The target is a HicA family toxin from a type II toxin-antitoxin system of an unclassified Idiomarina. The binder, a nanobody, meets it at a site formed by several strands and a neighbouring helix.

Target sequence: MSAKQKKLDKLLERPKTMKFKDVVSVLESVGFKVYGGGNHGKAYHPEYDVVIILADPHPKKDCKKYFINQVVNLLEELGIKEISQ

Starting nanobody sequence: QVQLQESGGGLVQAGGSLRLSCAVSGSISWLAAMDWYRQAPGKQRELVASLMQSGYTWYADSVKGRFTITRDNAKNTVYLQMNSLKPEDTAVYYCHAALARDPGVPVASHYWGQGTQVTVSS

All structures and changes in binding described here are computational predictions, not experimental observations. Residues are numbered sequentially along each chain, without an antibody numbering scheme.

In the starting complex, binder Asp35 forms a salt bridge with target Lys42. CDR2 covers target Tyr35, Gly36 and His40 through Lys42, while CDR3 stretches from target Asp49 and Val51 to Phe67 and Gln70 on the helix. Framework residues touch target Tyr35, Tyr44 and Asp49. Each mutant is built on and compared with the template, the best design so far, and its mutations are kept only if it improves on that design.

## S50R+V107Y

S50R+V107Y is predicted to diminish binding sharply. In the template, binder Ser50 in CDR2 only grazes target Lys42, as Val107 in CDR3 does target Val51. The mutant cannot be placed reliably on the target. An arginine near a lysine could be repelled, and the tyrosine could be too bulky, but these effects cannot be separated.

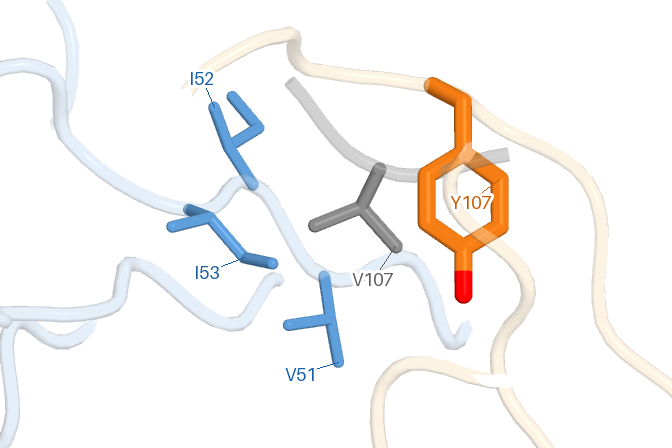
V107Y beside target Val51, Ile52 and Ile53, with the old side chain gray, the new one orange and target residues blue. Each close-up shows one of several predicted models, with close polar atoms joined by dashes; some don't hold up in repeat predictions, and the text doesn't count them.

## Y56T+V107L

Predicted binding diminishes with Y56T+V107L. Binder Tyr56 in CDR2 lies against target Gly36 and His40, whereas threonine makes no lasting contact, and binder Met52 also leaves target Lys42. Binder Leu107 does reach target Leu74, but the loss of a ring against His40 may outweigh that hydrophobic gain.

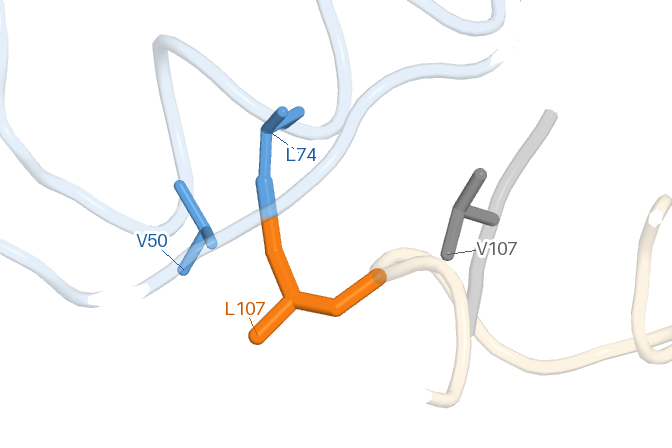
V107L near target Val50 and Leu74, with the old binder overlaid on the new pose.

## H110T

The single CDR3 mutation H110T is predicted to boost binding greatly, and this mutant becomes the template. Threonine keeps the histidine's hydrogen bond to the backbone of target Asp49 and its packing against Asp49 and Val51, and adds target Val50. Elsewhere, binder Ser50 gains a hydrogen bond to target Lys42, binder Ala98 meets target Val51, and binder His96 replaces Trp112 against target Tyr44. The smaller side chain probably lets the nanobody settle closer to the strands.

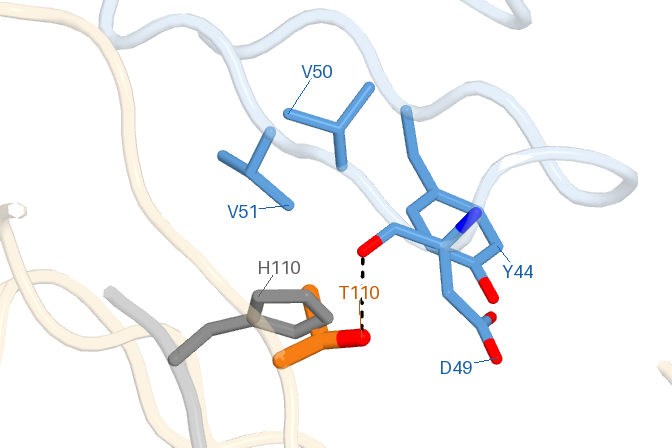
H110T with target Tyr44, Asp49, Val50 and Val51.

## D35Q+P106L

With D35Q+P106L, modelled binding diminishes steeply. In the template, binder Asp35 in CDR1 pairs with target Lys42, while Pro106 in CDR3 rests on target Phe67 and Gln70 and shares a backbone hydrogen bond with target Ile53. The mutant yields no dependable complex. Glutamine may fit poorly beside the lysine, or the loop may need the rigidity of proline.

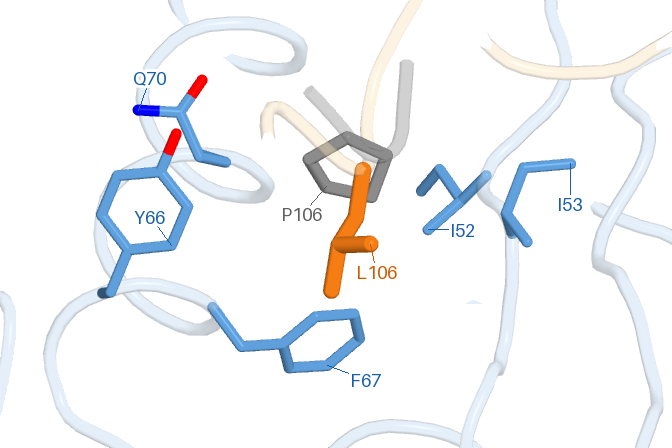
P106L among target Ile53, Tyr66, Phe67 and Gln70.

## D35Q+M52F+V107W

D35Q+M52F+V107W is expected to diminish binding severely. It alters the salt bridge to target Lys42, the CDR2 methionine lying on target Gly41 and Lys42, and the CDR3 valine that now touches target Leu74. The resulting pose is too uncertain to interpret. Glutamine is again a suspect, as is crowding by the large tryptophan.

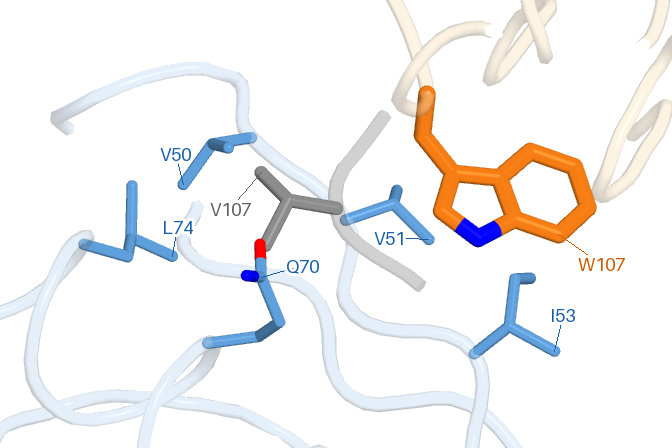
V107W near target Val51, Ile53, Gln70 and Leu74, with the mutant overlaid on the template's pose.

## S54L+Y56H

S54L+Y56H leaves predicted binding essentially unchanged, so the template stays. Binder Ser54 hydrogen-bonds to target His40, and leucine packs against it instead. Binder His56 gives up the tyrosine's contacts with target Gly36 and Gly37 but both touches and hydrogen-bonds to target His40. The two CDR2 mutations may compensate for each other, since that histidine still receives both kinds of contact.

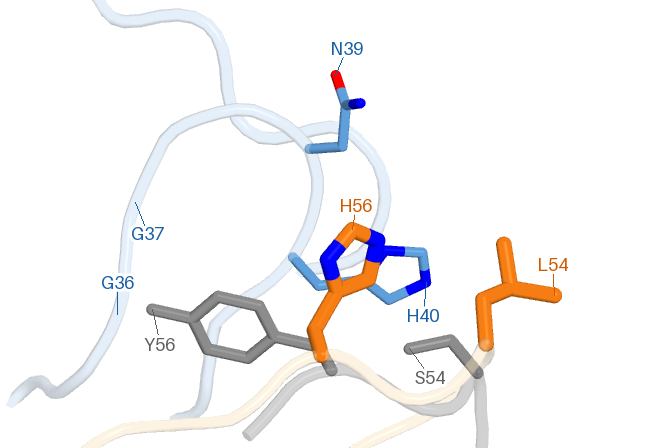
S54L and Y56H with target Gly36, Gly37, Asn39 and His40.

## M52Y+W58E+V107I

M52Y+W58E+V107I is predicted to boost binding, and all three mutations enter the template. Binder Tyr52 retains the methionine's contacts with target Gly41 and Lys42 and adds His40. Binder Glu58, also in CDR2, lies against target Tyr35 as the tryptophan did, and additionally touches target Gly36 and hydrogen-bonds to its backbone.

Binder Ile107, one carbon larger than valine, reaches target Ile52 and Gln70 as well as Leu74. Binder Tyr56 shifts its packing from target Gly36 to Gly37, and binder Arg101 loses a salt bridge with target Glu77. Each mutation adds contacts, so none can take sole credit.

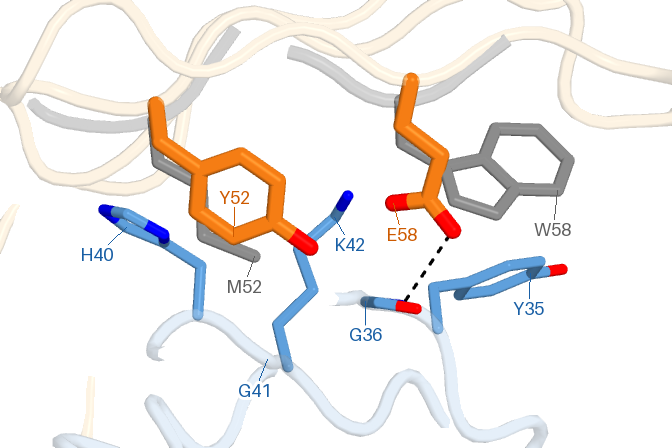
M52Y and W58E with target Tyr35, Gly36, His40, Gly41 and Lys42.

## S54Y+G104I+A108W

Computed binding diminishes markedly for S54Y+G104I+A108W. In CDR3, Ile104 packs against target Tyr66, which glycine only brushed, and Trp108 extends the alanine's contact with target Val51 to Ile52 and Ile53. However, binder Tyr54 loses the serine's hold on target His40, binder Tyr56 stops packing against target Gly37, and binder Ile107 leaves target Ile52 and Gln70. The added bulk appears to gain contacts by displacing better ones.

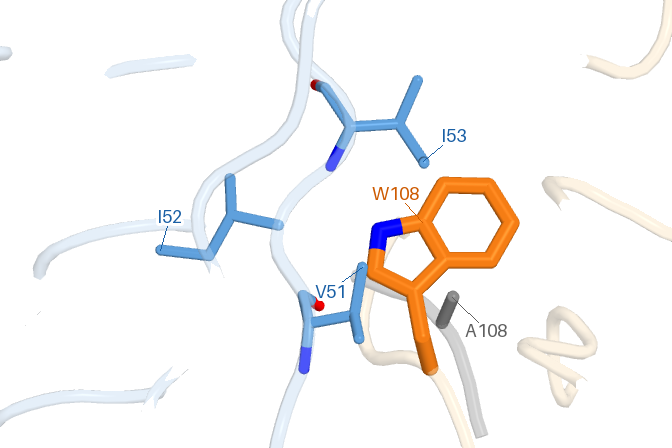
A108W beside target Val51, Ile52 and Ile53.

## E58R+P106I

E58R+P106I is predicted to diminish binding. Binder Arg58 loses target Tyr35 and hydrogen-bonds to the backbone of target His40 instead of Gly36. Binder Ile106 keeps the backbone bond to target Ile53 and exchanges target Tyr66 for Ile52. CDR3 gains hydrogen bonds to the helix, but binder Tyr37, Tyr52 and Tyr56 lose packing against target Tyr44, Lys42 and Gly37, respectively, which suggests a poorer fit on the strands.

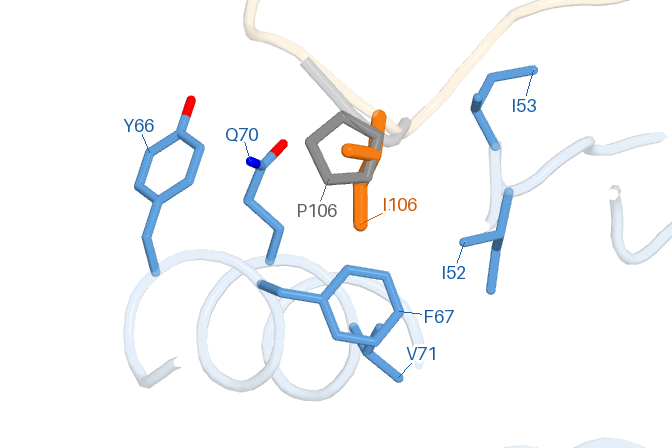
P106I among target Ile52, Ile53, Tyr66, Phe67 and Gln70.

## E58L+P106V

The pair E58L+P106V diminishes modelled binding. Binder Leu58 still covers target Tyr35 and Gly36, but its side chain cannot hydrogen-bond as glutamate does. Binder Val106 keeps the backbone bond to target Ile53 and adds one to Gln70, yet loses target Tyr66. Binder Tyr52 again leaves target Lys42. Hydrophobic stand-ins seem insufficient for the glutamate, the proline or both.

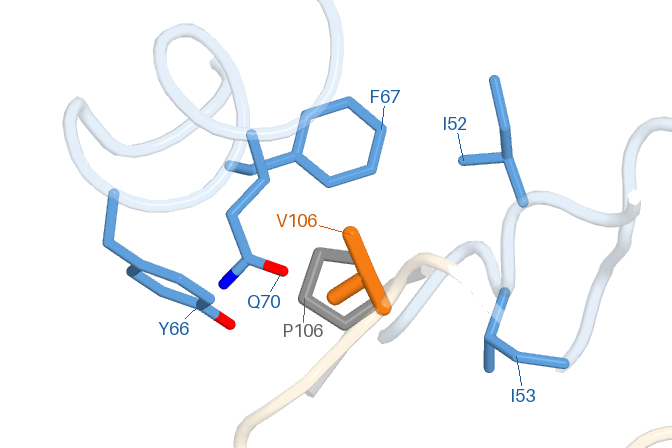
P106V with target Ile52, Ile53, Tyr66, Phe67 and Gln70.

## A108M+T110N

Binding is expected to diminish with A108M+T110N. In the template, binder Ala108 pairs with the backbone of target Val51, and binder Thr110 hydrogen-bonds to target Asp49. Methionine instead reaches target Ile52 and Leu74, while asparagine leaves Asp49 for the backbone of target Val51. Binder Pro106 also loses its backbone bond to target Ile53. Despite new contacts elsewhere, CDR3 appears to slip out of alignment with the target strand.

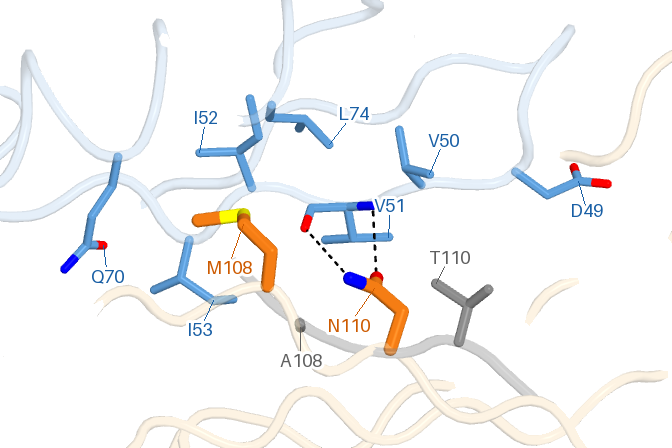
A108M and T110N with target Asp49 through Ile53, Gln70 and Leu74.

## S54D+P106I+I107P

S54D+P106I+I107P is predicted to diminish binding. Binder Asp54 preserves a hydrogen bond to target His40, but binder Ile106 retains none of the proline's contacts, and Pro107 merely brushes target Ile53. The nanobody shifts, and its Ala108 loses the backbone bond to target Val51. Moving the proline by one position probably bends CDR3 away from the strand and helix.

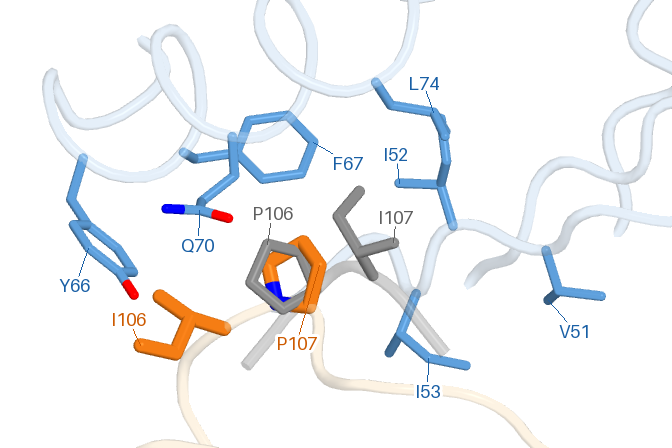
P106I and I107P near target Val51, Ile53, Phe67, Gln70 and Leu74.

## Y52P+I107S

For Y52P+I107S, predicted binding diminishes drastically. No trustworthy pose emerges, so only the old contacts offer an explanation. Proline removes the aromatic ring covering target His40, Gly41 and Lys42 and may distort CDR2. Serine removes the hydrophobic side chain lodged among target Ile52, Gln70 and Leu74. Either loss could be costly.

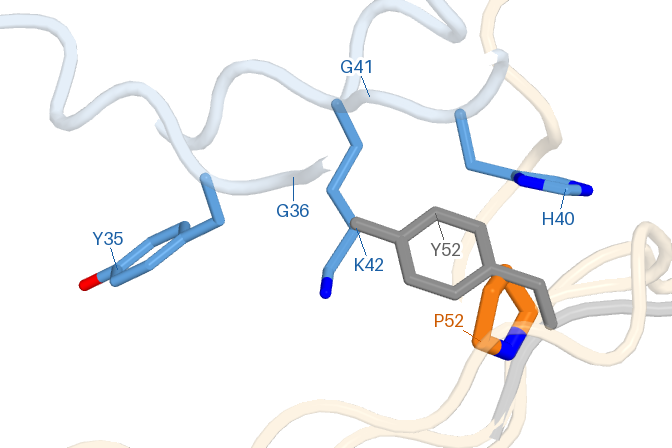
Y52P near target His40, Gly41 and Lys42, with the mutant overlaid on the template's pose.

## A32S+T110A

A32S+T110A has little effect on computed binding and is not kept. Ser32 in CDR1 touches target Ile53 just as alanine does. Binder Ala110 loses the threonine's packing against target Val50 and Val51, but touches target Tyr44 and Asp49 and bonds to the latter backbone to backbone. Binder Trp112 gains contact with target Tyr44 as some packing elsewhere lapses. Small size may therefore matter more at position 110 than the hydroxyl group.

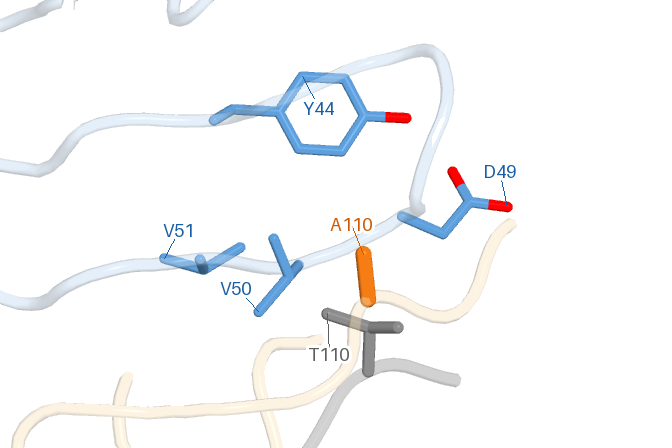
T110A with target Tyr44, Asp49, Val50 and Val51.

## Y52L+I107L+T110D

Y52L+I107L+T110D is predicted to diminish binding strongly. The mutant has no well-defined placement on the target. Aspartate would put a negative charge where binder Thr110 bonds to target Asp49, making repulsion plausible. The leucines may also fit less well than binder Tyr52 at target His40 and binder Ile107 at target Ile52.

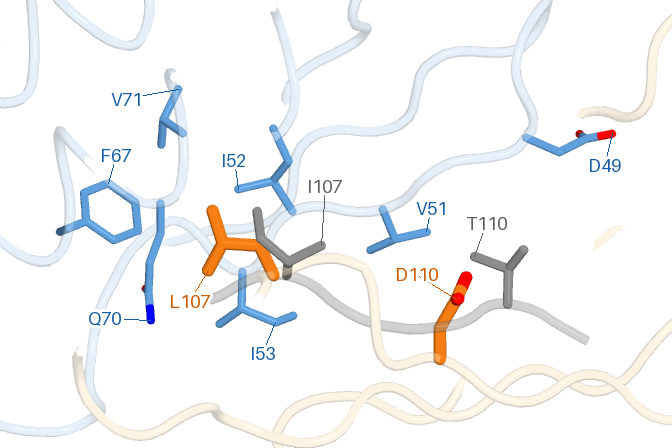
I107L and T110D with target Asp49, Val51, Ile52 and Gln70.

## L99K+V105D

L99K+V105D boosts predicted binding, and both CDR3 mutations join the template. Binder position 99 has no persistent target contact as either leucine or lysine. Binder Val105 only skims target Ile53 and Tyr66, whereas aspartate hydrogen-bonds to target Gln70. That bond may help, as may placing polar residues at two little-used hydrophobic positions, but the contacts do not settle the cause.

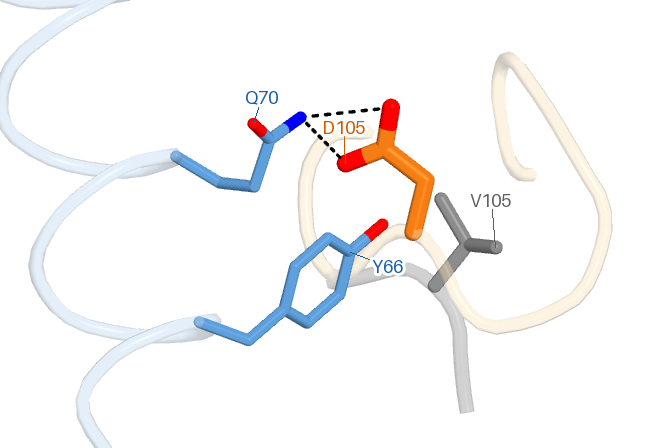
V105D beside target Tyr66 and Gln70.

## D35S+D105N

Modelled binding holds about level with D35S+D105N, and the template is retained. Binder Ser35 replaces the salt bridge to target Lys42 with a hydrogen bond. Binder Asn105 loses the bond to target Gln70 and only grazes that residue and Tyr66. Neither negative charge seems essential when a small polar residue takes its place.

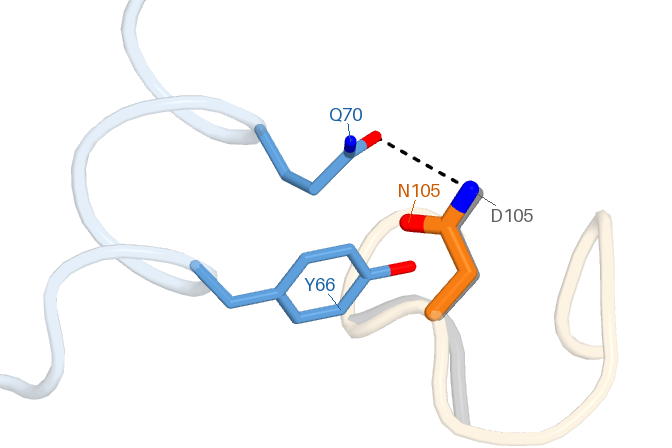
D105N beside target Tyr66 and Gln70.

## D35Q+S54V+G104F

D35Q+S54V+G104F is expected to diminish binding greatly. The mutations remove the salt bridge to target Lys42 and the hydroxyl that can bond to target His40, and add bulk near target Tyr66. The complex cannot be modelled with confidence, as with every mutant carrying D35Q. Because serine is tolerated there, glutamine's length may be the problem, although D35Q is never tested alone.

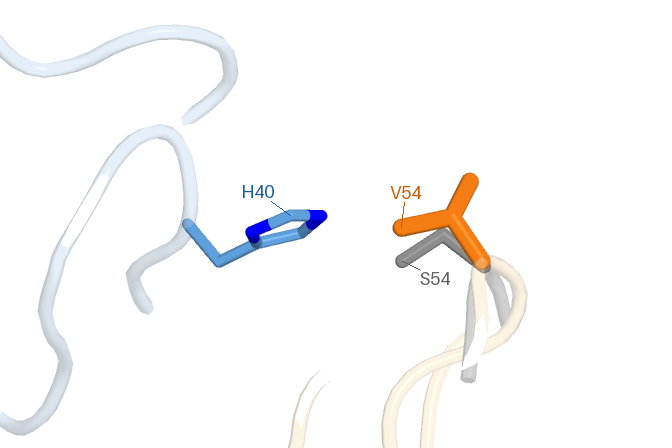
S54V near target His40, with the mutant overlaid on the template's pose.

## The final design

The best design carries M52Y+W58E+L99K+V105D+V107I+H110T. Its interface is modelled with confidence, and together the mutations are predicted to boost binding greatly over the starting nanobody.

Final sequence: QVQLQESGGGLVQAGGSLRLSCAVSGSISWLAAMDWYRQAPGKQRELVASLYQSGYTEYADSVKGRFTITRDNAKNTVYLQMNSLKPEDTAVYYCHAAKARDPGDPIASTYWGQGTQVTVSS

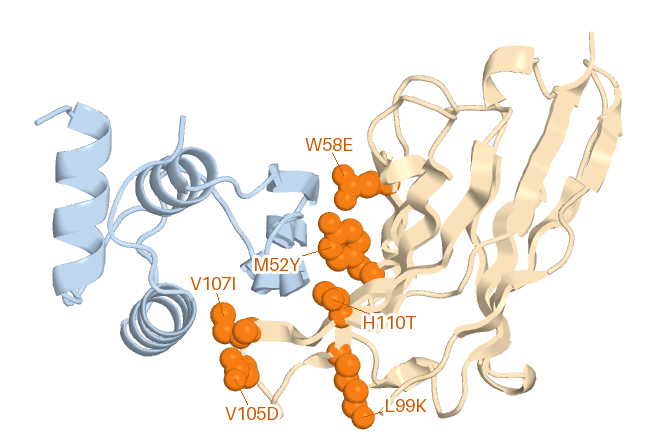
The whole final complex, with the target pale blue, the binder pale orange and side chains that differ from the start shown as orange spheres.

## What the predictions favor

The predictions favor a CDR3 lying closely along the target strand from Asp49 to Ile53, with backbone hydrogen bonds from binder Pro106 and Ala108. The clearest preference is for a small residue at binder position 110: threonine gives the only gain traced to a single mutation, and alanine appears tolerated. Binder Pro106 and Ile107 supply compact hydrophobic packing against the helix, and polar residues suit positions 99 and 105.

At the other end of the site, the favored binder has Tyr52 over target His40 through Lys42, a ring at position 56, and a hydrogen bond to target His40 from position 54 or 56. Binder Glu58 engages the backbone of target Gly36, and a short polar residue at binder position 35 meets target Lys42.

Most warnings come from combined mutations and are less certain. In the binder, the predictions argue against glutamine at 35, arginine at 50, large side chains at 104 and 108, aromatic residues or serine at 107, asparagine or aspartate at 110, and replacing or moving Pro106. Extra contacts generally do not improve predicted binding when they cost the strand pairing or the packing around target His40.